Shaping a minibinder against a DUF669 domain-containing protein

The binder covers a mixed surface on its target, a DUF669 domain-containing protein from the PVC group. The surface takes in the end of a helix, neighboring strands, several loops and the C-terminal segment of the sequence shown. No experiment stands behind what follows: the structures and the binding outcomes are all computed predictions.

Target sequence: MTEKNTEAFGWDDPIEKGAEFMLLPEGTATFEVLKIERARKEMGKLGTCNVALLSLLVTSDETGESATFVENLPLHRKTQFKLFQFFSSIGMRQHGNDEPFVPNWGKVVGTTGACKIGIREWKGKDGEPHKSNEVVKYLDPPTEADVQNLSF

Starting binder sequence: DDEIFALYQIYYKLALGVIKRYKKRGSLTEEEKEILKKYLELSKEVDKIWAEILRREFGIDPNQ

The two are predicted to dock like this:
């Protein structure tokens, strides 16, 4: 039987960054913030806005495997809920208090949290499907109730 | 306080690990229970820090 190598690509094909040849499975994970950069980017319908560029070391709860994610968090009123989730997940806001807060951006590197990760599909210029990991949501730290609900 | 937040982060990471092992093993050691207790103590201290910052920076007093 003839064998074709469909994973090879040609000289004119785009080179993708790739993240260790496998995607992390969907599900819960932990993360550590490796880096945060400030940027100003065009964000589609949000327009040009300030963006926090997070580099996260993400470890799957299921497999124990890790990958680095780059996550964009626009500073925009329509998407600020994701920033709120992020700062909650690293313990930088009071639990149970939904009042506005001013984050300490300078203390974000090195913090940890929990998140849910997923896989999104998108198409490149040639119409070929591509898959990459994304953070679906950042999870609040365990509460006293959560700890008390660990059953034996 | 920066020292309290740093210690909180250590115990938060430890606590996440304890919970993950509990979900796989179905039990906690006495040491693991103490980690969770310390995590909760530090979480309350960190919450006090953030509540004070909110009061100072936004002029919001829960007792107003």
């Amino acid at each position: 039987m003839t064998e074709k190598n469909t994973e090879a690509f040609g000289w004119d094909d785009p080179i993708e960054k790739g993240a260790e040849f496998m995607l992390l499975p969907e599900g819960t994970a932990t993360f550590e913030v490796l880096k945060i950069e400030r940027a100003r980017k065009e964000m589609g319908k949000l327009g040009t806005c300030n963006v926090a560029l997070l580099s996260l070391l993400v470890t799957s709860d299921e497999t124990g495997e890790s990958a680095t994610f780059v996550e964009n968090l626009p500073l925009h009123r329509k998407t600020q809920f994701k920033l709120f989730q992020f700062f909650s997940s690293i313990g930088m806001r009071q639990h149970g208090n939904d009042e506005p807060f001013v984050p300490n951006w300078g203390k974000v590197v090195g913090t940890t949290g929990a998140c849910k990760i997923g896989i999104r599909e998108w198409k490149g210029k040639d119409g070929e499907p591509h898959k990459s990991n994304e953070v679906v949501k950042y999870l609040d730290p365990p509460t006293e109730a959560d700890v008390q609900n660990l059953s034996f | 306080d920066d020292e309290i937040f740093a210690l909180y982060q250590i115990y938060y990471k430890l606590a996440l690990g304890v919970i993950k092992r509990y979900k796989k093993r179905g039990s906690l050691t006495e040491e693991e229970k103490e980690i969770l207790k310390k995590y909760l103590e530090l979480s309350k201290e960190v919450d006090k820090i953030w509540a004070e910052i909110l009061r100072r920076e936004f002029g919001i007093d829960p007792n107003q």

The binder has 64 residues and meets the target with two helices joined by a loop. Each mutant is made from the best design so far, the incumbent, and is compared with it. Mutations are carried forward only when the mutant takes its place.

Modeling suggests that, upon L54E, the binder loses affinity for the target. Leu54, in helix 2, only grazes target Asn97, Glu99 and Pro100, and the glutamate merely brushes target Phe101 and Val102. Binder Asp47 and Trp50 also lose contacts. A negative charge near the target's Glu99 is plausibly unwelcome.

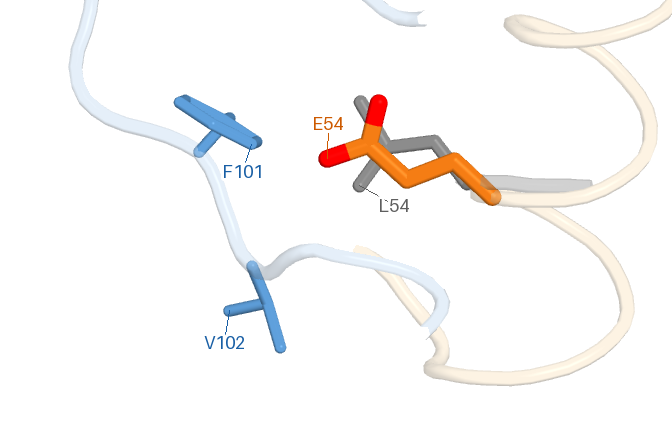
L54E near target Phe101 and Val102, with the old binder laid onto the new pose, the old side chain gray, the new one orange and target residues blue. These views use one predicted model apiece and draw its polar contacts as dashes; only those that persist from model to model count as bonds in the text.

The next mutant combines Q9N, Y22T and S27L, and it is predicted to bind more loosely than the incumbent. In helix 1, Gln9 hydrogen-bonds to the backbone of target Ile90 and Thr112, whereas the shorter asparagine hardly reaches them. Binder Thr22 keeps the tyrosine's contact with target Leu150, and loop position 27 stays free. The lost hydrogen bonds are suspect, but the three mutations cannot be separated.

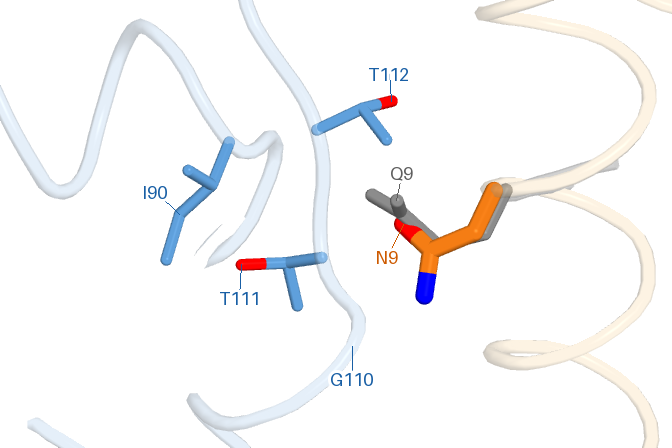
Q9N with target Ile90, Gly110, Thr111 and Thr112.

The computed verdict on W50D is reduced binding. Trp50, in helix 2, lies against target Met92, Arg93 and Gln94 and hydrogen-bonds to the backbone of Gly91. Aspartate has neither the broad ring nor its hydrogen-bond donor, which probably explains why it makes only glancing contact.

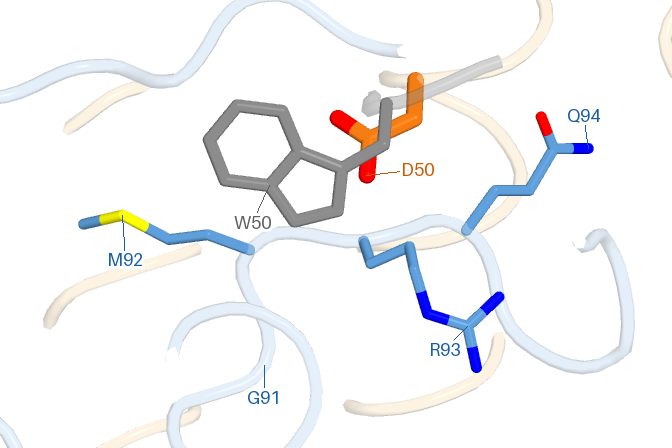
W50D with target Gly91, Met92, Arg93 and Gln94.

With Y22V, S27R and D47E together, the modeled binder loses affinity. Val22 scarcely reaches target Leu150, and Arg27 finds no steady partner. In helix 2, Glu47 still rests on target His95 but gives up the aspartate's hydrogen bond to that residue's backbone and its contact with Gln94. Binder Trp50 also loses its hydrogen bond, so no single cause stands out.

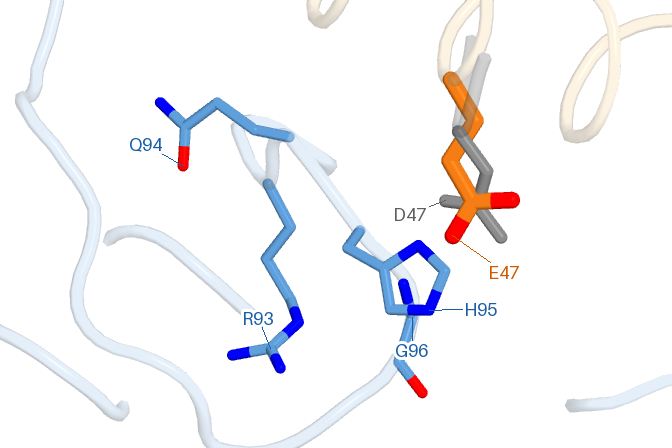
D47E with target Arg93, Gln94, His95 and Gly96.

Q9T yields a binder predicted to be looser than the incumbent. Threonine is polar but short, and it skims target Gly110, Thr111 and Thr112 without forming the glutamine's hydrogen bonds. New contacts elsewhere, including a salt bridge from binder Lys13 to target Glu32, do not compensate. Reach appears to matter here as well as polarity.

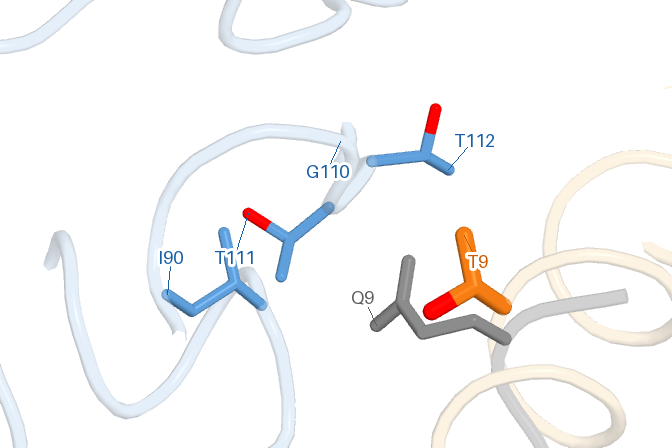
Q9T with target Ile90, Gly110, Thr111 and Thr112.

For L36F, the prediction is reduced binding. Leu36, in helix 2, rests on target Val147, and the larger ring extends to Pro142, Thr143 and Leu150 as well. Its neighbors rearrange, however: binder Tyr22 leaves target Leu150, Leu40 leaves target Val147, and Lys44 loses its salt bridge to target Glu144. The added bulk seems to displace an existing fit.

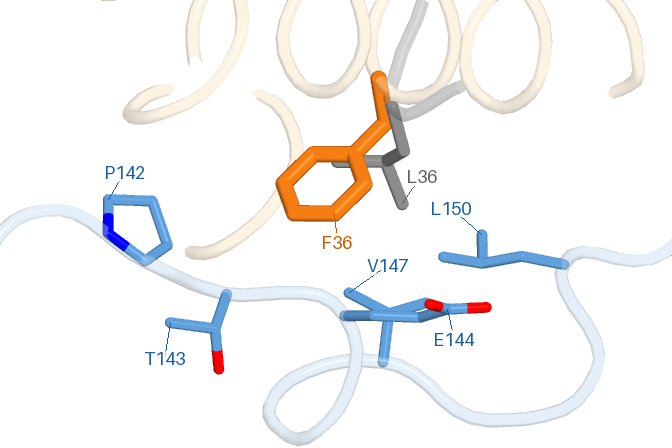
L36F with target Pro142, Thr143, Glu144, Val147 and Leu150.

Modeling suggests that, upon D2E, L28Y and L40N, the binder loses much of its affinity. In the incumbent, Asp2 forms a salt bridge with target Lys107, Leu28 touches target Phe152, and Leu40 lies against target Glu144 and Val147. The mutant has no reliable pose, so its contacts cannot explain the loss or assign it to one mutation.

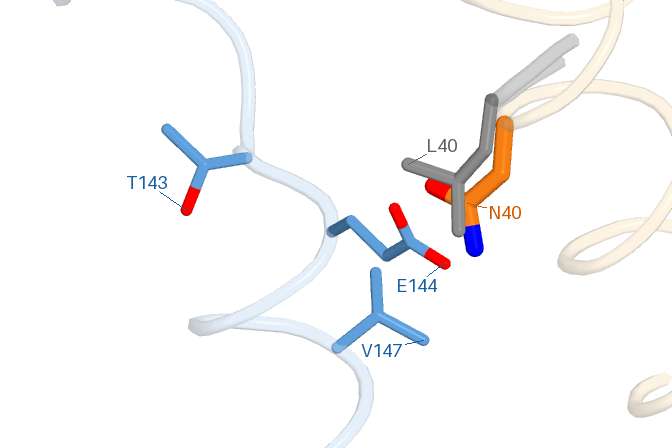
L40N with target Thr143, Glu144 and Val147.

Q9L gives a binder predicted to be far looser than the incumbent, and the complex cannot be modeled with confidence. Leucine has no side-chain groups for hydrogen bonding to target Ile90 and Thr112. Taken with the asparagine and threonine mutants, this suggests that the site needs both the length and the amide of glutamine.

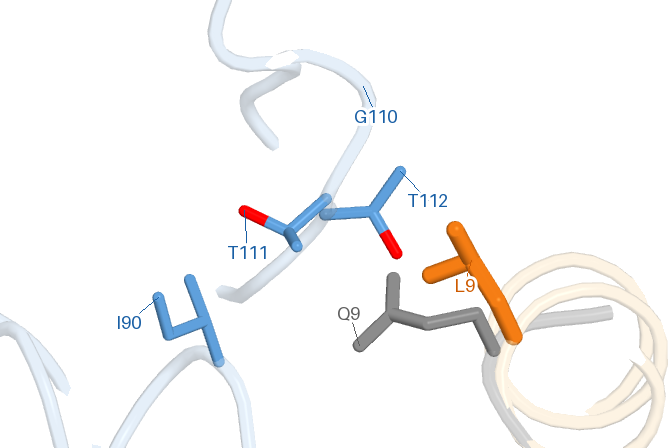
Q9L with target Ile90, Gly110, Thr111 and Thr112, the mutant laid onto the earlier design's pose.

The computed verdict on S27G is essentially unchanged binding. Neither serine nor glycine at this loop position holds a steady contact with the target. Binder Lys24 gains a hydrogen bond to the backbone of target Asp61, to no evident benefit, and the starting design remains the incumbent.

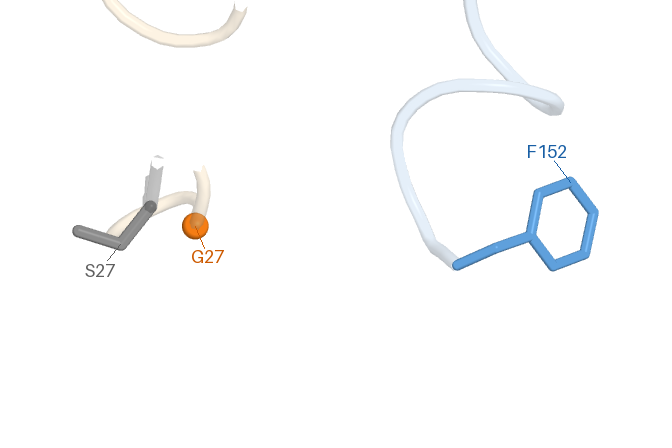
S27G with target Phe152.

Upon E57Y, the modeled binder gains affinity for the target. Glu57, late in helix 2, has no lasting partner, whereas the tyrosine settles onto target Val102 and binder Phe58 gives up that contact. The ring may cover the nonpolar valine better from this position. This mutant becomes the incumbent.

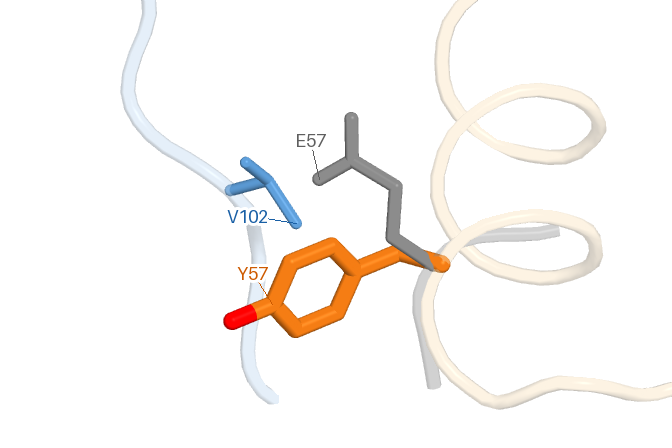
E57Y with target Val102.

L54R produces a binder predicted to be tighter than the incumbent. Where leucine only skirts the target's loop, arginine lies along Glu99, forms a salt bridge with it and hydrogen-bonds to the backbone of Pro100. Charge complementarity would explain both this result and the opposite one with glutamate. L54R is carried forward alongside E57Y.

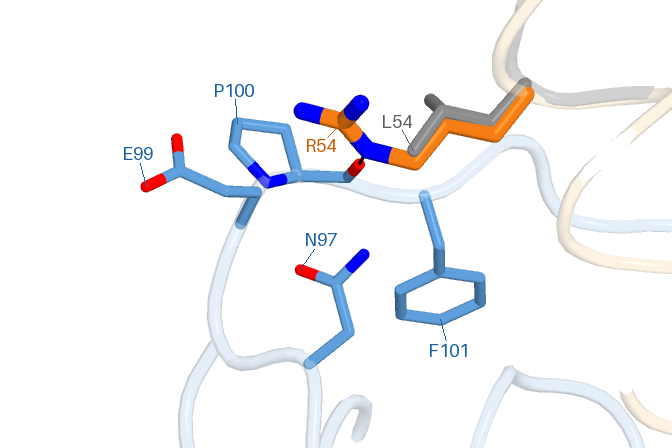
L54R with target Asn97, Glu99, Pro100 and Phe101.

For I19M, the prediction is about the same binding. Ile19, in helix 1, contacts target Pro142 and Leu150, and methionine keeps both while adding Asp146. Either nonpolar side chain seems adequate, and isoleucine stays.

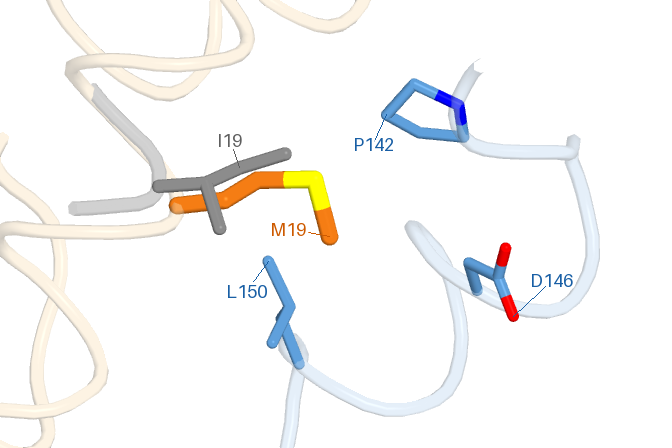
I19M with target Pro142, Asp146 and Leu150.

Modeling suggests that, upon Y8W, R54L and Y57E, the binder loses affinity. In helix 1, Trp8 extends the tyrosine's contact with target Gly91 to Ile90 and Pro141. The other mutations restore the starting residues, removing the salt bridge to target Glu99, the hydrogen bond to Pro100 and the ring on Val102. These reversals probably account for the loss.

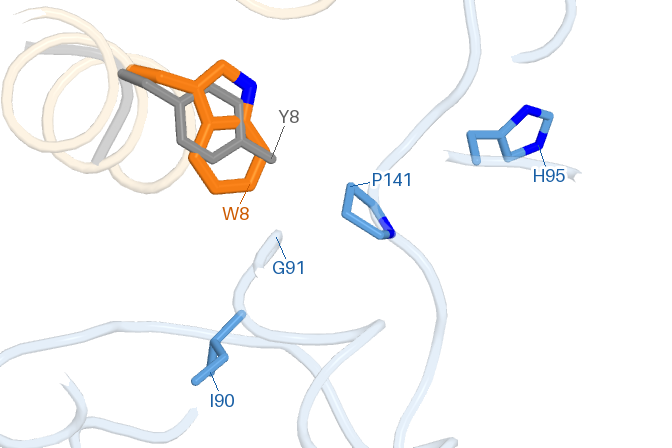
Y8W, in the triple mutant, with target Ile90, Gly91, His95 and Pro141.

Y8W alone gives a binder predicted to be about as tight as the incumbent. The tryptophan again covers target Ile90, Gly91 and Pro141, while binder Asp47 loses a hydrogen bond to target His95. Wider contact brings no net gain, and the mutation is not kept. Its neutrality supports attributing the preceding loss to the reversals.

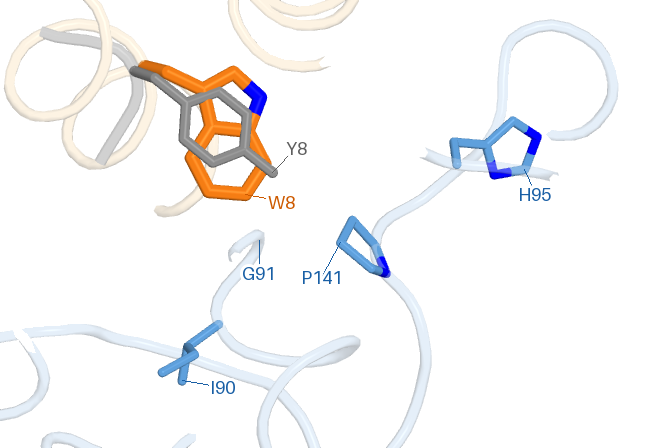
Y8W alone with target Ile90, Gly91, His95 and Pro141.

The computed verdict on L16F is greatly reduced binding. Leu16, in helix 1, sits against target Gly113 and Pro142, but phenylalanine leaves both for Thr30 and Ala114. The rigid ring is probably too large for the space the leucine fills.

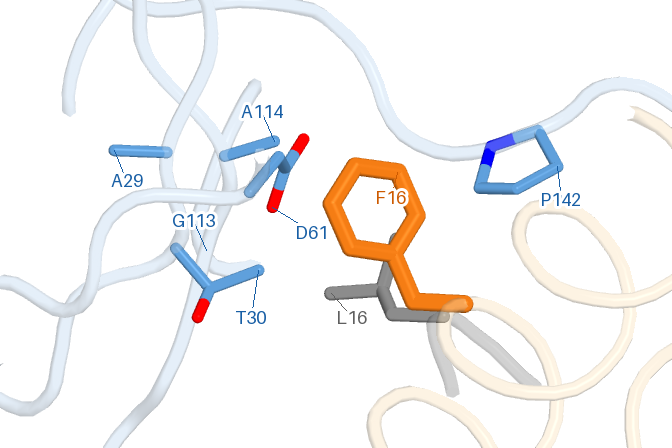
L16F with target Thr30, Gly113, Ala114 and Pro142.

With Y12F, the modeled binder retains its affinity. Removing the hydroxyl from this helix 1 residue eliminates a hydrogen bond to the backbone of target Ser89, but the ring still lies against Ile90, Gly113, Pro141 and Pro142. Binder Lys20 also loses its salt bridge to target Asp61. The ring appears to matter more than the hydroxyl, and the incumbent keeps its tyrosine.

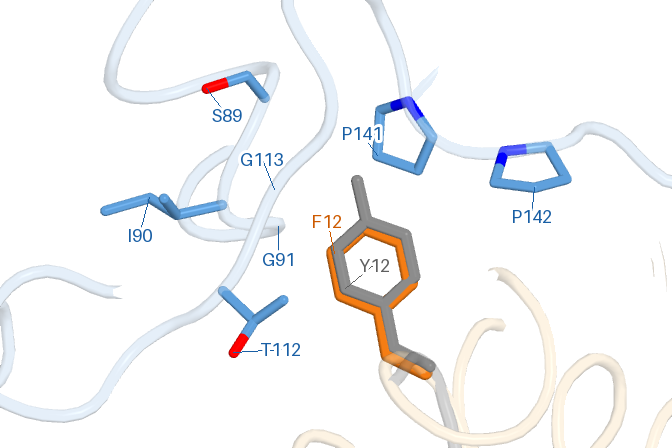
Y12F with target Ser89, Ile90, Gly113, Pro141 and Pro142.

The mutant carrying D2R, Y8L and Y39Q is predicted to bind far more loosely than the incumbent, and no dependable pose emerges. Arg2 puts a positive charge where aspartate pairs with target Lys107. The other mutations remove the rings resting on target Gly91 and Pro142, and Tyr39 is also the binder's hydrogen-bond partner for the Pro142 backbone. Any of these changes could contribute.

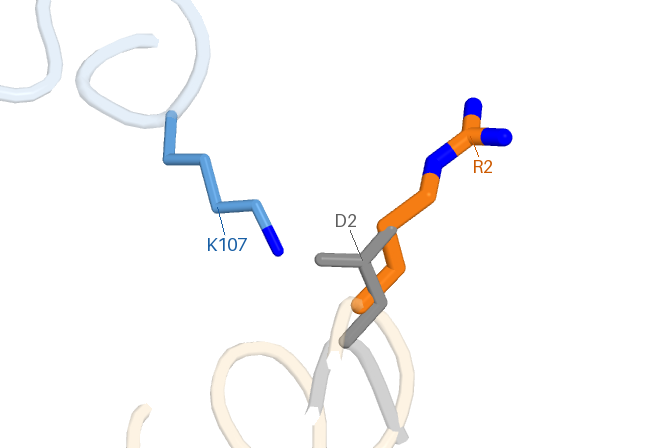
D2R with target Lys107.

For Y8W, K20I and R25E together, the prediction is improved binding. Trp8 again spreads over target Ile90, Gly91 and Pro141. Further along helix 1, Ile20 touches target Asp61 without the lysine's salt bridge, and position 25 has no steady contact before or after. Because Y8W alone is neutral, the gain presumably needs at least one of the other mutations, but the contacts do not explain it. All three enter the incumbent.

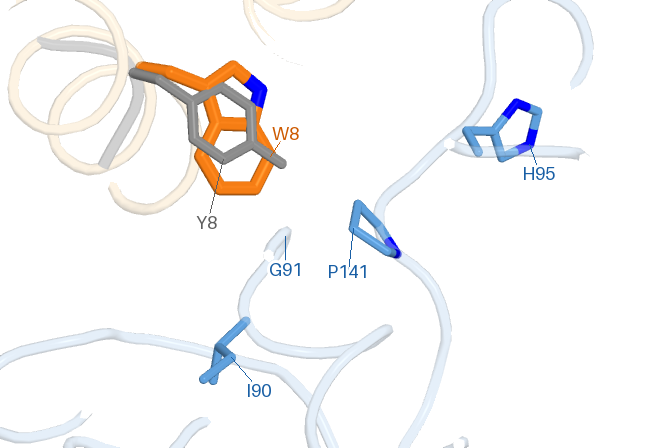
Y8W, accompanied by K20I and R25E, with target Ile90, Gly91, His95 and Pro141.

Modeling suggests that, upon L28A, the binder retains its affinity. The loop leucine touches target Leu150 and Phe152, while alanine holds neither. These contacts with the end of the target chain seem to contribute little, and the incumbent stands.

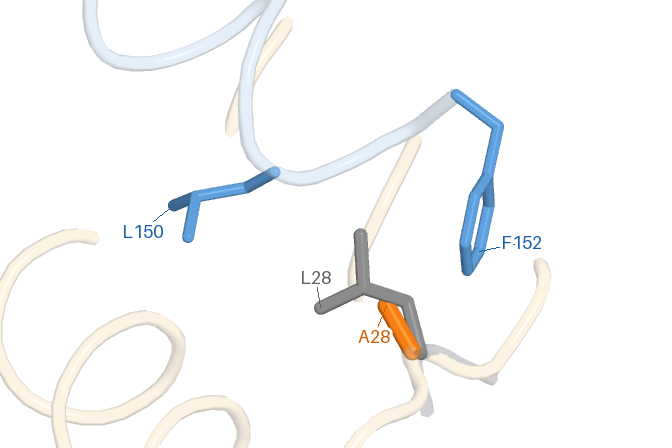
L28A with target Leu150 and Phe152.

The best design overall carries Y8W, K20I, R25E, L54R and E57Y. It is predicted to bind far better than the starting design, and its interface is modeled with confidence.

Final binder sequence: DDEIFALWQIYYKLALGVIIRYKKEGSLTEEEKEILKKYLELSKEVDKIWAEIRRRYFGIDPNQ

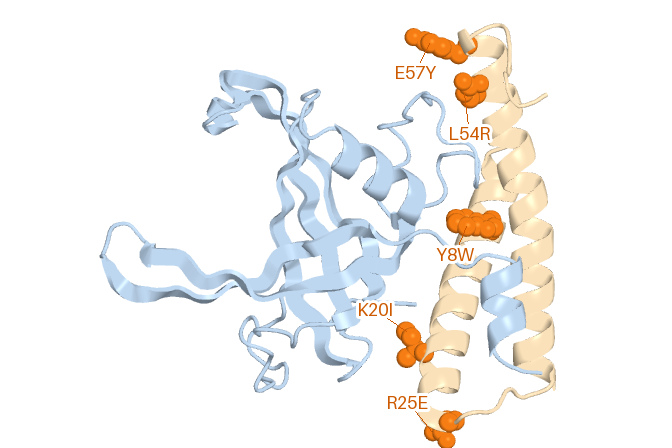
The whole final complex, with the target pale blue, the binder pale orange and the side chains that differ from the start as orange spheres.

Against this target, the predictions favor a first helix with glutamine at position 9, able to reach the backbone of target Ile90 and Thr112, and leucine at 16, beside target Pro142. Tyrosine or phenylalanine serves at 12, and tyrosine or tryptophan at 8. On the second helix, they favor leucine at 36 against target Val147 and tryptophan at 50 across the target loop from Gly91 to Gln94. They also favor arginine at 54 to pair with target Glu99 and tyrosine at 57 to cover target Val102. Binder Asp2, Tyr22, Tyr39, Leu40 and Asp47 are reasonable to keep, although they are changed only in combinations, so their individual worth is uncertain.

The predictions disfavor shorter or nonpolar replacements for the binder's Gln9, phenylalanine at 16 or 36, aspartate at 50 and glutamate at 54. Binder positions 19, 27 and 28 tolerate the single changes tried. Extra contact alone is a poor guide on this surface, and the clearest modeled gains come from giving an underused position a side chain that complements the target residue beside it.